Substitutions in a minibinder against a GNAT family N-acetyltransferase

The target is a GNAT family N-acetyltransferase from Actinomycetes.

Target sequence: MTLDLEFDLVPFASAQADLVSSWAPTAAEVRSWCARTEAPVPPDVIAQWSTAGDVEAFLLRDGDAPVAYGELWLDDEEGEVELARLLVAPDRRGQGVGRALTSLLADAARRHHPDLPTVCLRVLPENTAGHRAYEAAGFRFVDPDTEAAWNEGQSTQYRWMVQPKP

Starting binder: DEELAEREARYTDELRRSLPELYEQGVDEHEYRRAVRLFRRFAQAIAGGAFSSPDDLRAFADEIFDLLDDAAEQAERERRARER

A model of the two together, with the target as the first chain:
């Protein structure tokens, strides 16, 4: 609770795309972040993501310092908000920032989209740091039948998590 | 209806084959997610008996294929922009 209250979630602005691009300098980080193959992701690509009508992009700040980036992907027809493209600045990893980002994005999803009952995310099976951060934010892995259904047609086999309503 | 069911199977097979091709063209994950969700909704509509005529089925399938074509074009434009 106290850690989440020390951070501030604000809308992403395209002027910050250069900074966010710099947070994933390796191909492995880019793959985990956004499923692309080349690093870094160009800033104009990042800026363009938030122009989609079903995407809301945010920065997490510690004071005035941006420390993490994340998105909400909206799906009115499926009744869900997916937390996506979550990235923590390299020098802030392992410090609870990922948990704080995830918790605050989930709060924003419920506050801004109360008619979308499912709050979910996906994570690569090998991204164990992500698994721990999301579990600490109250997300739980879905059952195997749900996971198989949600993975149908996906490019890779993800682990899927949902956050139960508080 | 035997003719409707045969058309449903044909469209389903075509869509199932198209998704991996779209992904290999470098379509962004957000756009790919939309395509996967439309395929899933199409499969669910068939299973639930939602299509009463070949025209209804065709209209739904055409919308999905148009969306796949648009996503492929966007990926091509991004590739060209990076090469400049």
């Amino acid at each position: 609770m106290t850690l989440d209250l020390e951070f501030d979630l604000v809308p992403f602005a395209s002027a910050q795309a250069d900074l966010v691009s710099s947070w994933a300098p390796t191909a492995a980080e880019v793959r985990s972040w956004c499923a692309r193959t080349e690093a870094p992701v160009p800033p104009d690509v990042i800026a363009q993501w938030s122009t989609a009508g079903d995407v809301e992009a945010f920065l997490l700040r510690d004071g005035d310092a941006p420390v993490a980036y994340g998105e909400l992907w909206l799906d009115d027809e499926e009744g869900e908000v997916e937390l996506a493209r979550l990235l923590v600045a390299p020098d802030r990893r392992g410090q609870g920032v990922g948990r704080a980002l995830t918790s605050l994005l989930a709060d924003a999803a419920r506050r801004h989209h109360p008619d979308l009952p499912t709050v979910c995310l996906r994570v690569l099976p090998e991204n164990t740091a992500g698994h721990r951060a999301y579990e600490a934010a109250g997300f739980r892995f879905v059952d195997p039948d749900t996971e198989a259904a949600w993975n149908e047609g996906q490019s890779t086999q993800y682990r899927w998590m949902v956050q139960p309503k508080p | 209806d035997e003719e409707l069911a045969e058309r449903e199977a044909r469209y389903t097979d075509e869509l199932r084959r198209s998704l991996p091709e779209l992904y290999e063209q470098g379509v962004d994950e957000h756009e790919y997610r939309r395509a996967v969700r439309l395929f899933r909704r199409f499969a669910q509509a068939i299973a639930g008996g939602a299509f009463s005529s070949p025209d209804d089925l065709r209209a739904f399938a055409d919308e999905i294929f148009d969306l796949l074509d648009d996503a492929a074009e966007q990926a091509e434009r991004e590739r060209r922009a990076r090469e400049r």

All structures and binding changes here are computed predictions, not laboratory measurements.

1. Is D28Q/E29D predicted to make the starting binder, the first baseline, stickier to the target? No, far less sticky. The binder's loop residue D28 forms salt bridges with target R36 and R85 and a hydrogen bond to W49, while E29, in helix 2, pairs with target R122. The candidate has no reliable docked position. Neutralizing D28 beside those arginines may be costly, but E29 is shortened at the same time.

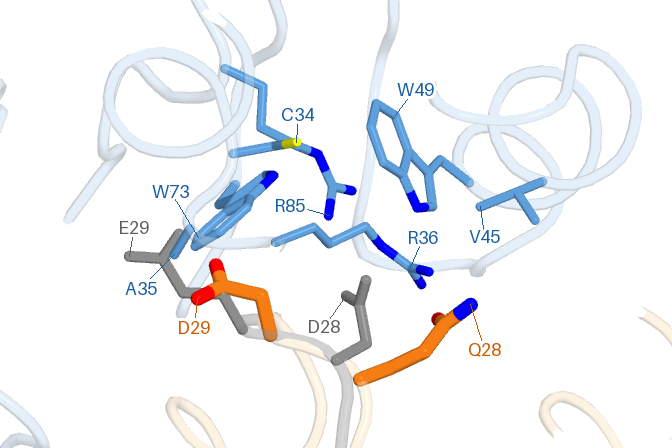
D28Q/E29D is overlaid on the baseline complex near target R36, W49 and R85, with old side chains gray, new ones orange and target residues blue. These views use one predicted model apiece and draw its polar contacts as dashes; the discussion ignores those that don't recur across predictions.

2. How does predicted affinity change with Y23T/H30S? It falls. In helix 1, Y23 rests against target S155, which threonine only grazes. In helix 2, H30 hydrogen-bonds to target D54 and lies against V55 and W73, whereas serine keeps only the W73 contact. Both smaller side chains probably leave too much surface uncovered.

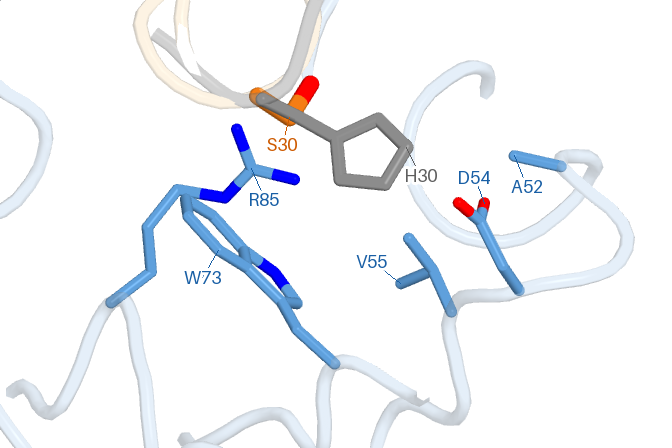
H30S is shown with target D54, V55 and W73.

3. Would R34M/R41N tighten or loosen the modelled grip on the target? Loosen it greatly. In helix 2, R34 skims target D54 and R41 leans on target E77. The model cannot place the candidate with confidence. These baseline contacts are modest, so the loss may reflect the removal of positive charge facing an acidic surface.

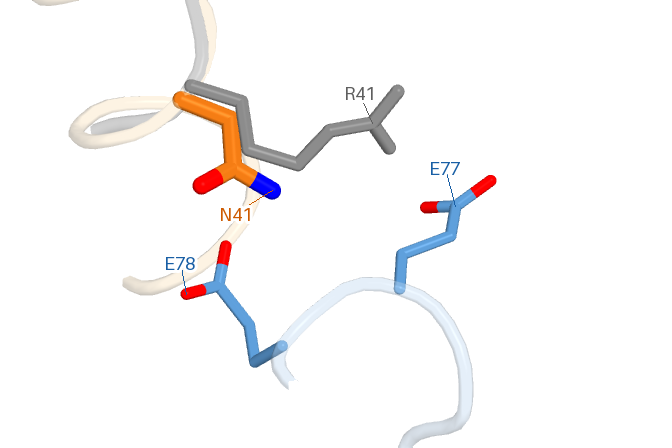
R41N is overlaid on the baseline complex beside target E77 and E78.

4. Does E29R/R82Y make the binder stickier in the prediction? No, about equally sticky, though it docks differently. R29 gives up the salt bridge to target R122, now a like-charged neighbor, and instead pairs with E80 and contacts W150, Q154 and W160. In helix 3, R82 sits near the positive target R36, whereas Y82 hydrogen-bonds to target R31. New contacts may offset lost ones, and the baseline stays.

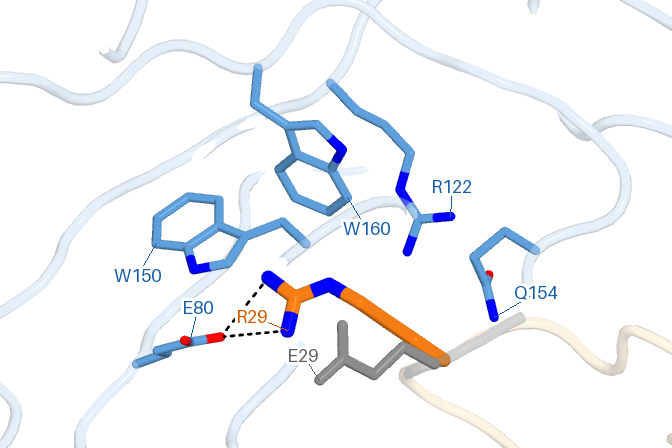
E29R is shown with target E80, R122, W150, Q154 and W160, with the old binder overlaid on the new arrangement.

5. What happens to predicted affinity with L19I/R40S? It falls sharply, and no dependable complex emerges. L19, in helix 1, has no consistent target contact, but R40, in helix 2, forms a salt bridge with target E78. Serine has neither the reach nor the charge for that pairing, making it the likelier culprit, although isoleucine could also disturb the binder's own packing.

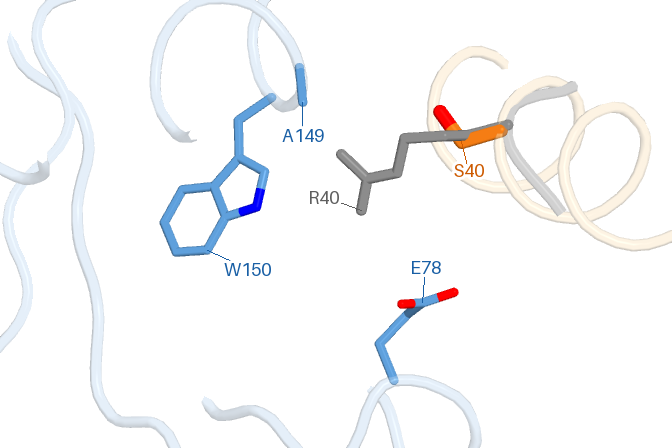
R40S is overlaid on the baseline complex near target E78, A149 and W150.

6. Would Y23D/R33L be expected to tighten or loosen the grip? Loosen it severely. R33, in helix 2, lies against target W73 and pairs with E80 and E82, despite the nearby positive R122. The candidate's placement is too uncertain to read contacts from. Leucine offers this polar site no hydrogen bonds, and aspartate replaces the ring resting on target S155, so either substitution could be responsible.

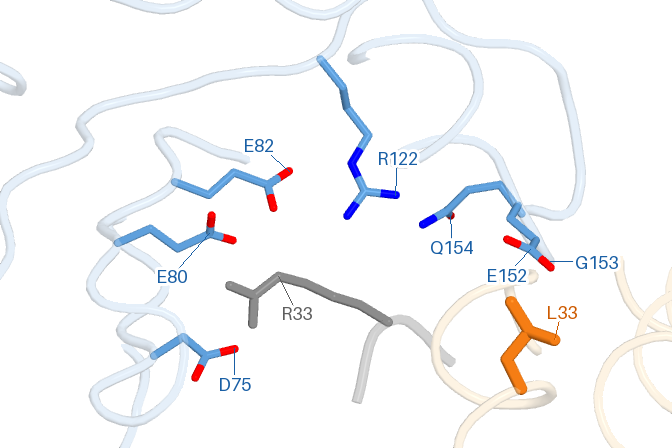
R33L is overlaid on the baseline complex among target E80, E82 and R122.

7. Is E29D/R34K predicted to make the binder stickier? Yes, stickier. D29 keeps the salt bridge to target R122 and the contact with A35, trading a hydrogen bond to Y158 for contact with W73. K34 forms a salt bridge with target D54, which arginine only brushed. Binder R16 also gains a salt bridge to target E152. Better charge pairing may explain the gain, and both substitutions enter the baseline. Since D29 is tolerated here, D28Q becomes the stronger suspect in candidate 1.

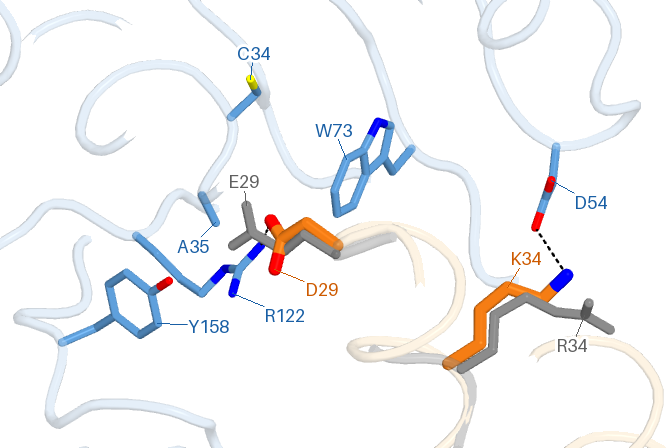
E29D/R34K is shown with target A35, D54, W73, R122 and Y158.

8. How does predicted affinity respond to D29F/R33Q? It falls. F29 lies against target A35, W73, R122 and Y158 but cannot form aspartate's salt bridge. Q33 exchanges the pairing with target E80 and E82 for hydrogen bonds to R122 and Q154. Binder D28 and E78 also lose their salt bridges to target R36. The new contacts apparently fail to compensate, though neither substitution can be blamed alone.

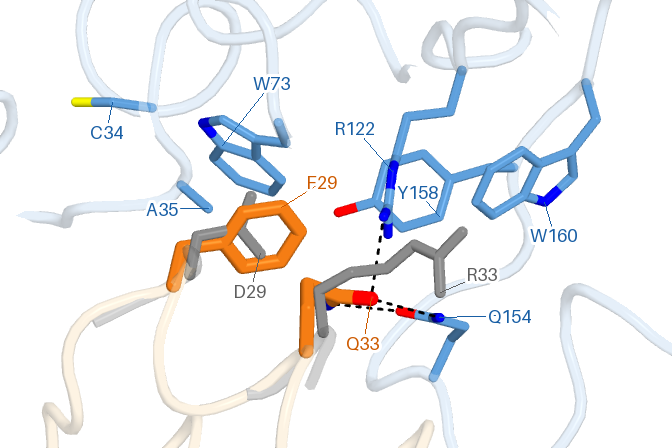
D29F/R33Q is shown with target A35, W73, R122, Q154 and Y158.

9. Would L15V/Y32V tighten or loosen the predicted grip? Loosen it greatly, leaving no convincing binding arrangement. L15, in helix 1, makes no lasting target contact. Y32, in helix 2, hydrogen-bonds to the backbone of target G153 and lies along Q154 and S155. Valine lacks both the ring and the hydroxyl, so losing this hold on the loop is the more plausible cause.

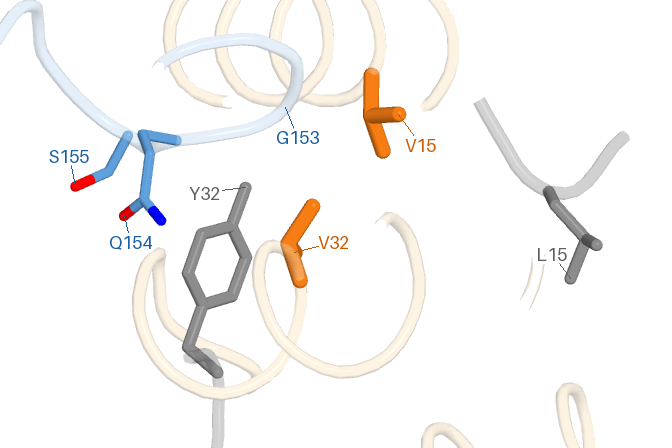
L15V/Y32V is overlaid on the baseline complex beside target G153, Q154 and S155.

10. Does R33K/R37Q make the modelled binder stickier? No, about equally sticky. K33 preserves the salt bridges to target E80 and E82 but loses contact with W160. In helix 2, R37 pairs with target D75 and E80, which glutamine scarcely reaches. Binder D29 switches partners from target R122 to R85. The R37 salt bridges seem dispensable in this setting, but the baseline is unchanged.

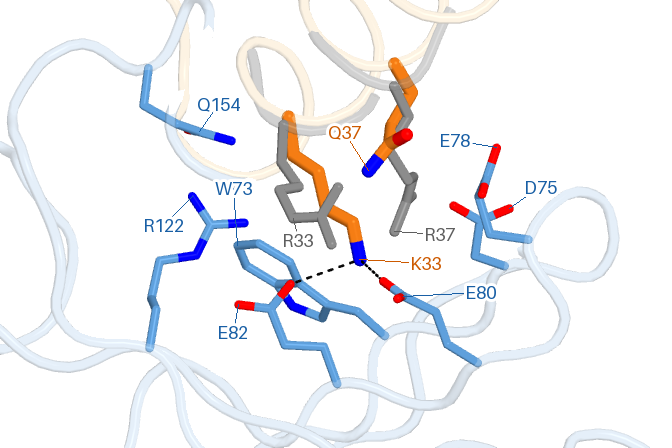
R33K/R37Q is shown with target W73, D75, E80, E82 and R122.

11. What change in predicted affinity follows L19V/R33Q? It rises. V19, like leucine, only skims target G153. Q33 gives up the salt bridges to target E80 and E82, but rests against W73 and R122 and hydrogen-bonds to Q154. Binder P20 gains contact with target G153, and Y32 gains a hydrogen bond to the S155 backbone. A neutral, polar residue may suit this site by avoiding repulsion from R122. Both substitutions join the baseline. R33Q and the loss of salt bridges to target R36 also occur in candidate 8, which points to D29F as the liability there.

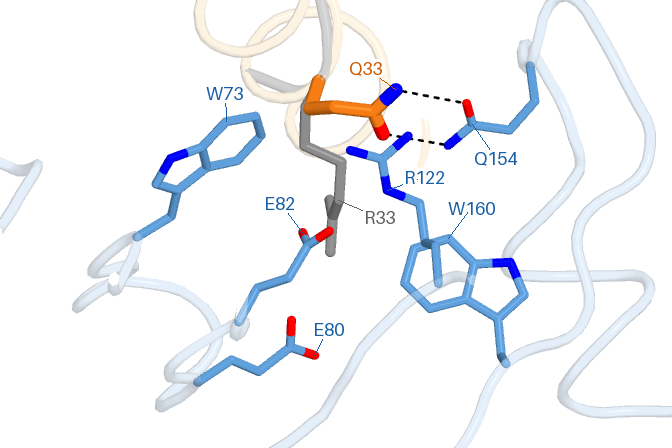
R33Q is shown with target W73, E80, E82, R122 and Q154.

12. Would Y23K/H30M tighten or loosen the computed grip? Loosen it. K23 keeps tyrosine's contacts with target A35 and S155 and adds a hydrogen bond to the A35 backbone, but binder Y32 no longer rests on S155. M30 covers target D54, V55 and W73 without histidine's hydrogen bond to D54. As in candidate 2, that bond and the tyrosine ring disappear together, so either may matter.

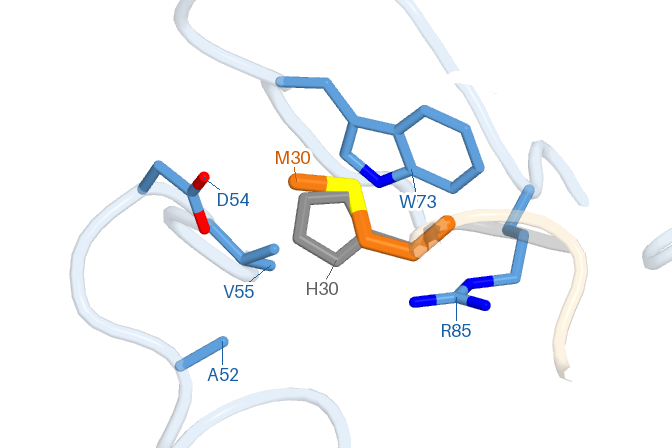
H30M is shown with target D54, V55 and W73.

13. Is A43L/D56E expected to make the binder stickier? Yes, stickier. In helix 2, A43 has no stable target contact, while the longer leucine reaches target E152, probably lying against the nonpolar part of its side chain. Position 56, in helix 3, stays out of the interface with either residue. The added contact is the likelier source of the gain, though it is not tested alone. Both substitutions are carried into the baseline.

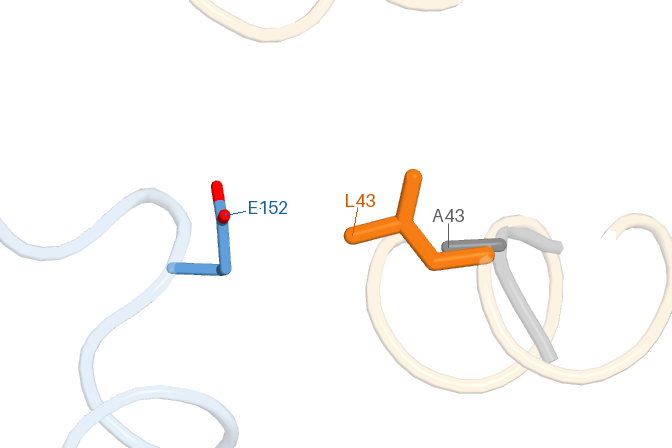
A43L is shown beside target E152.

14. How does P20A/S52K affect predicted affinity? It falls. P20, in helix 1, sits against target G153, and alanine loses that contact. Binder V19, Y23 and Y32 also lose contacts with target G153, A35 and Q154, respectively. Loop position 52 stays clear of the target as either serine or lysine. Proline's rigid ring may help seat this part of the binder.

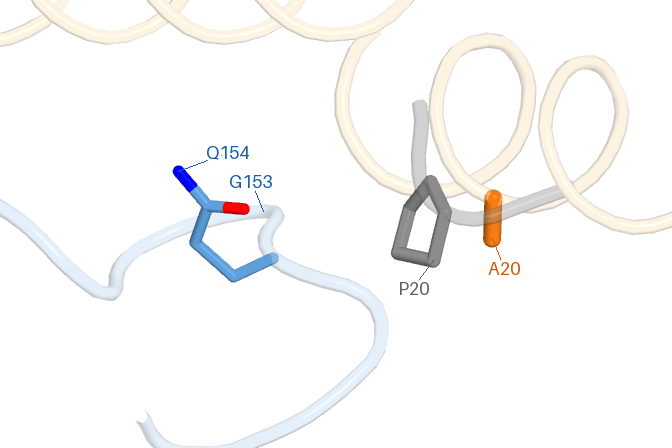
P20A is shown near target G153 and Q154.

15. Would A47K/A72V tighten or loosen the predicted grip? Neither, likely. Position 47 in helix 2 and position 72 in helix 3 make no regular target contact before or after substitution, which fits the lack of change. The baseline stays.

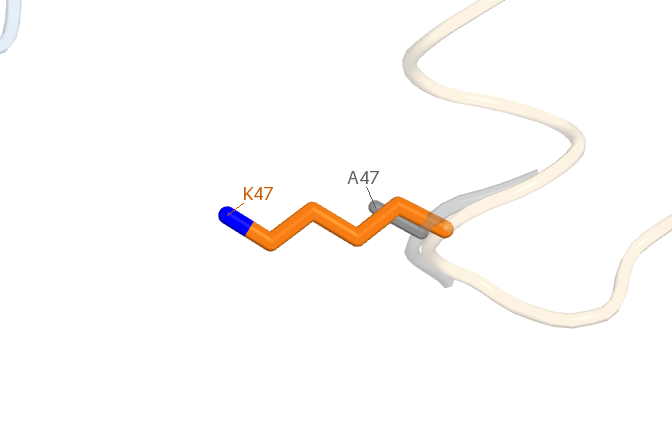
A47K is shown with no target residue close enough to draw.

The best design is candidate 13, carrying L19V/E29D/R33Q/R34K/A43L/D56E. Its interface is modelled with confidence, and it is predicted to bind far better than the starting binder.

Final binder: DEELAEREARYTDELRRSVPELYEQGVDDHEYQKAVRLFRRFLQAIAGGAFSSPDELRAFADEIFDLLDDAAEQAERERRARER

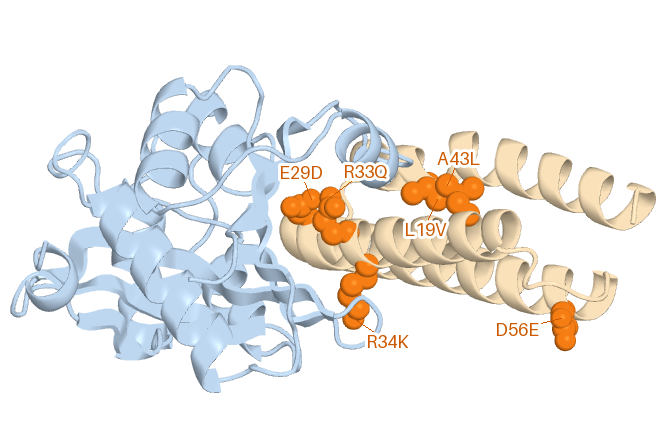
The final complex shows the target in pale blue, the binder in pale orange and side chains that differ from the start as orange spheres.

The predictions favor an interface carried by helix 2 and the loop before it, with charges matched to each patch of the target. Binder D28 and D29 supply acids for target R85 and R122, while K34, R40 and R41 supply positive charge for target D54 and the acidic stretch from D75 to E80. R37 joins them but appears more replaceable. Binder H30 offers a ring against target V55 and W73 and a hydrogen bond to D54. Position 33 appears to need a polar side chain, with glutamine in the best design.

Along the target's E152 to S155 loop, the predictions favor close-fitting rings and nonpolar side chains from binder V19, P20, Y23, Y32 and L43, plus hydrogen bonds from Y32 to the backbone. They argue against neutralizing D28, R40 or R41, placing hydrophobic residues at 29 or 33, and replacing P20, Y23, H30 or Y32. Because every candidate pairs substitutions, these preferences for single positions remain inferences.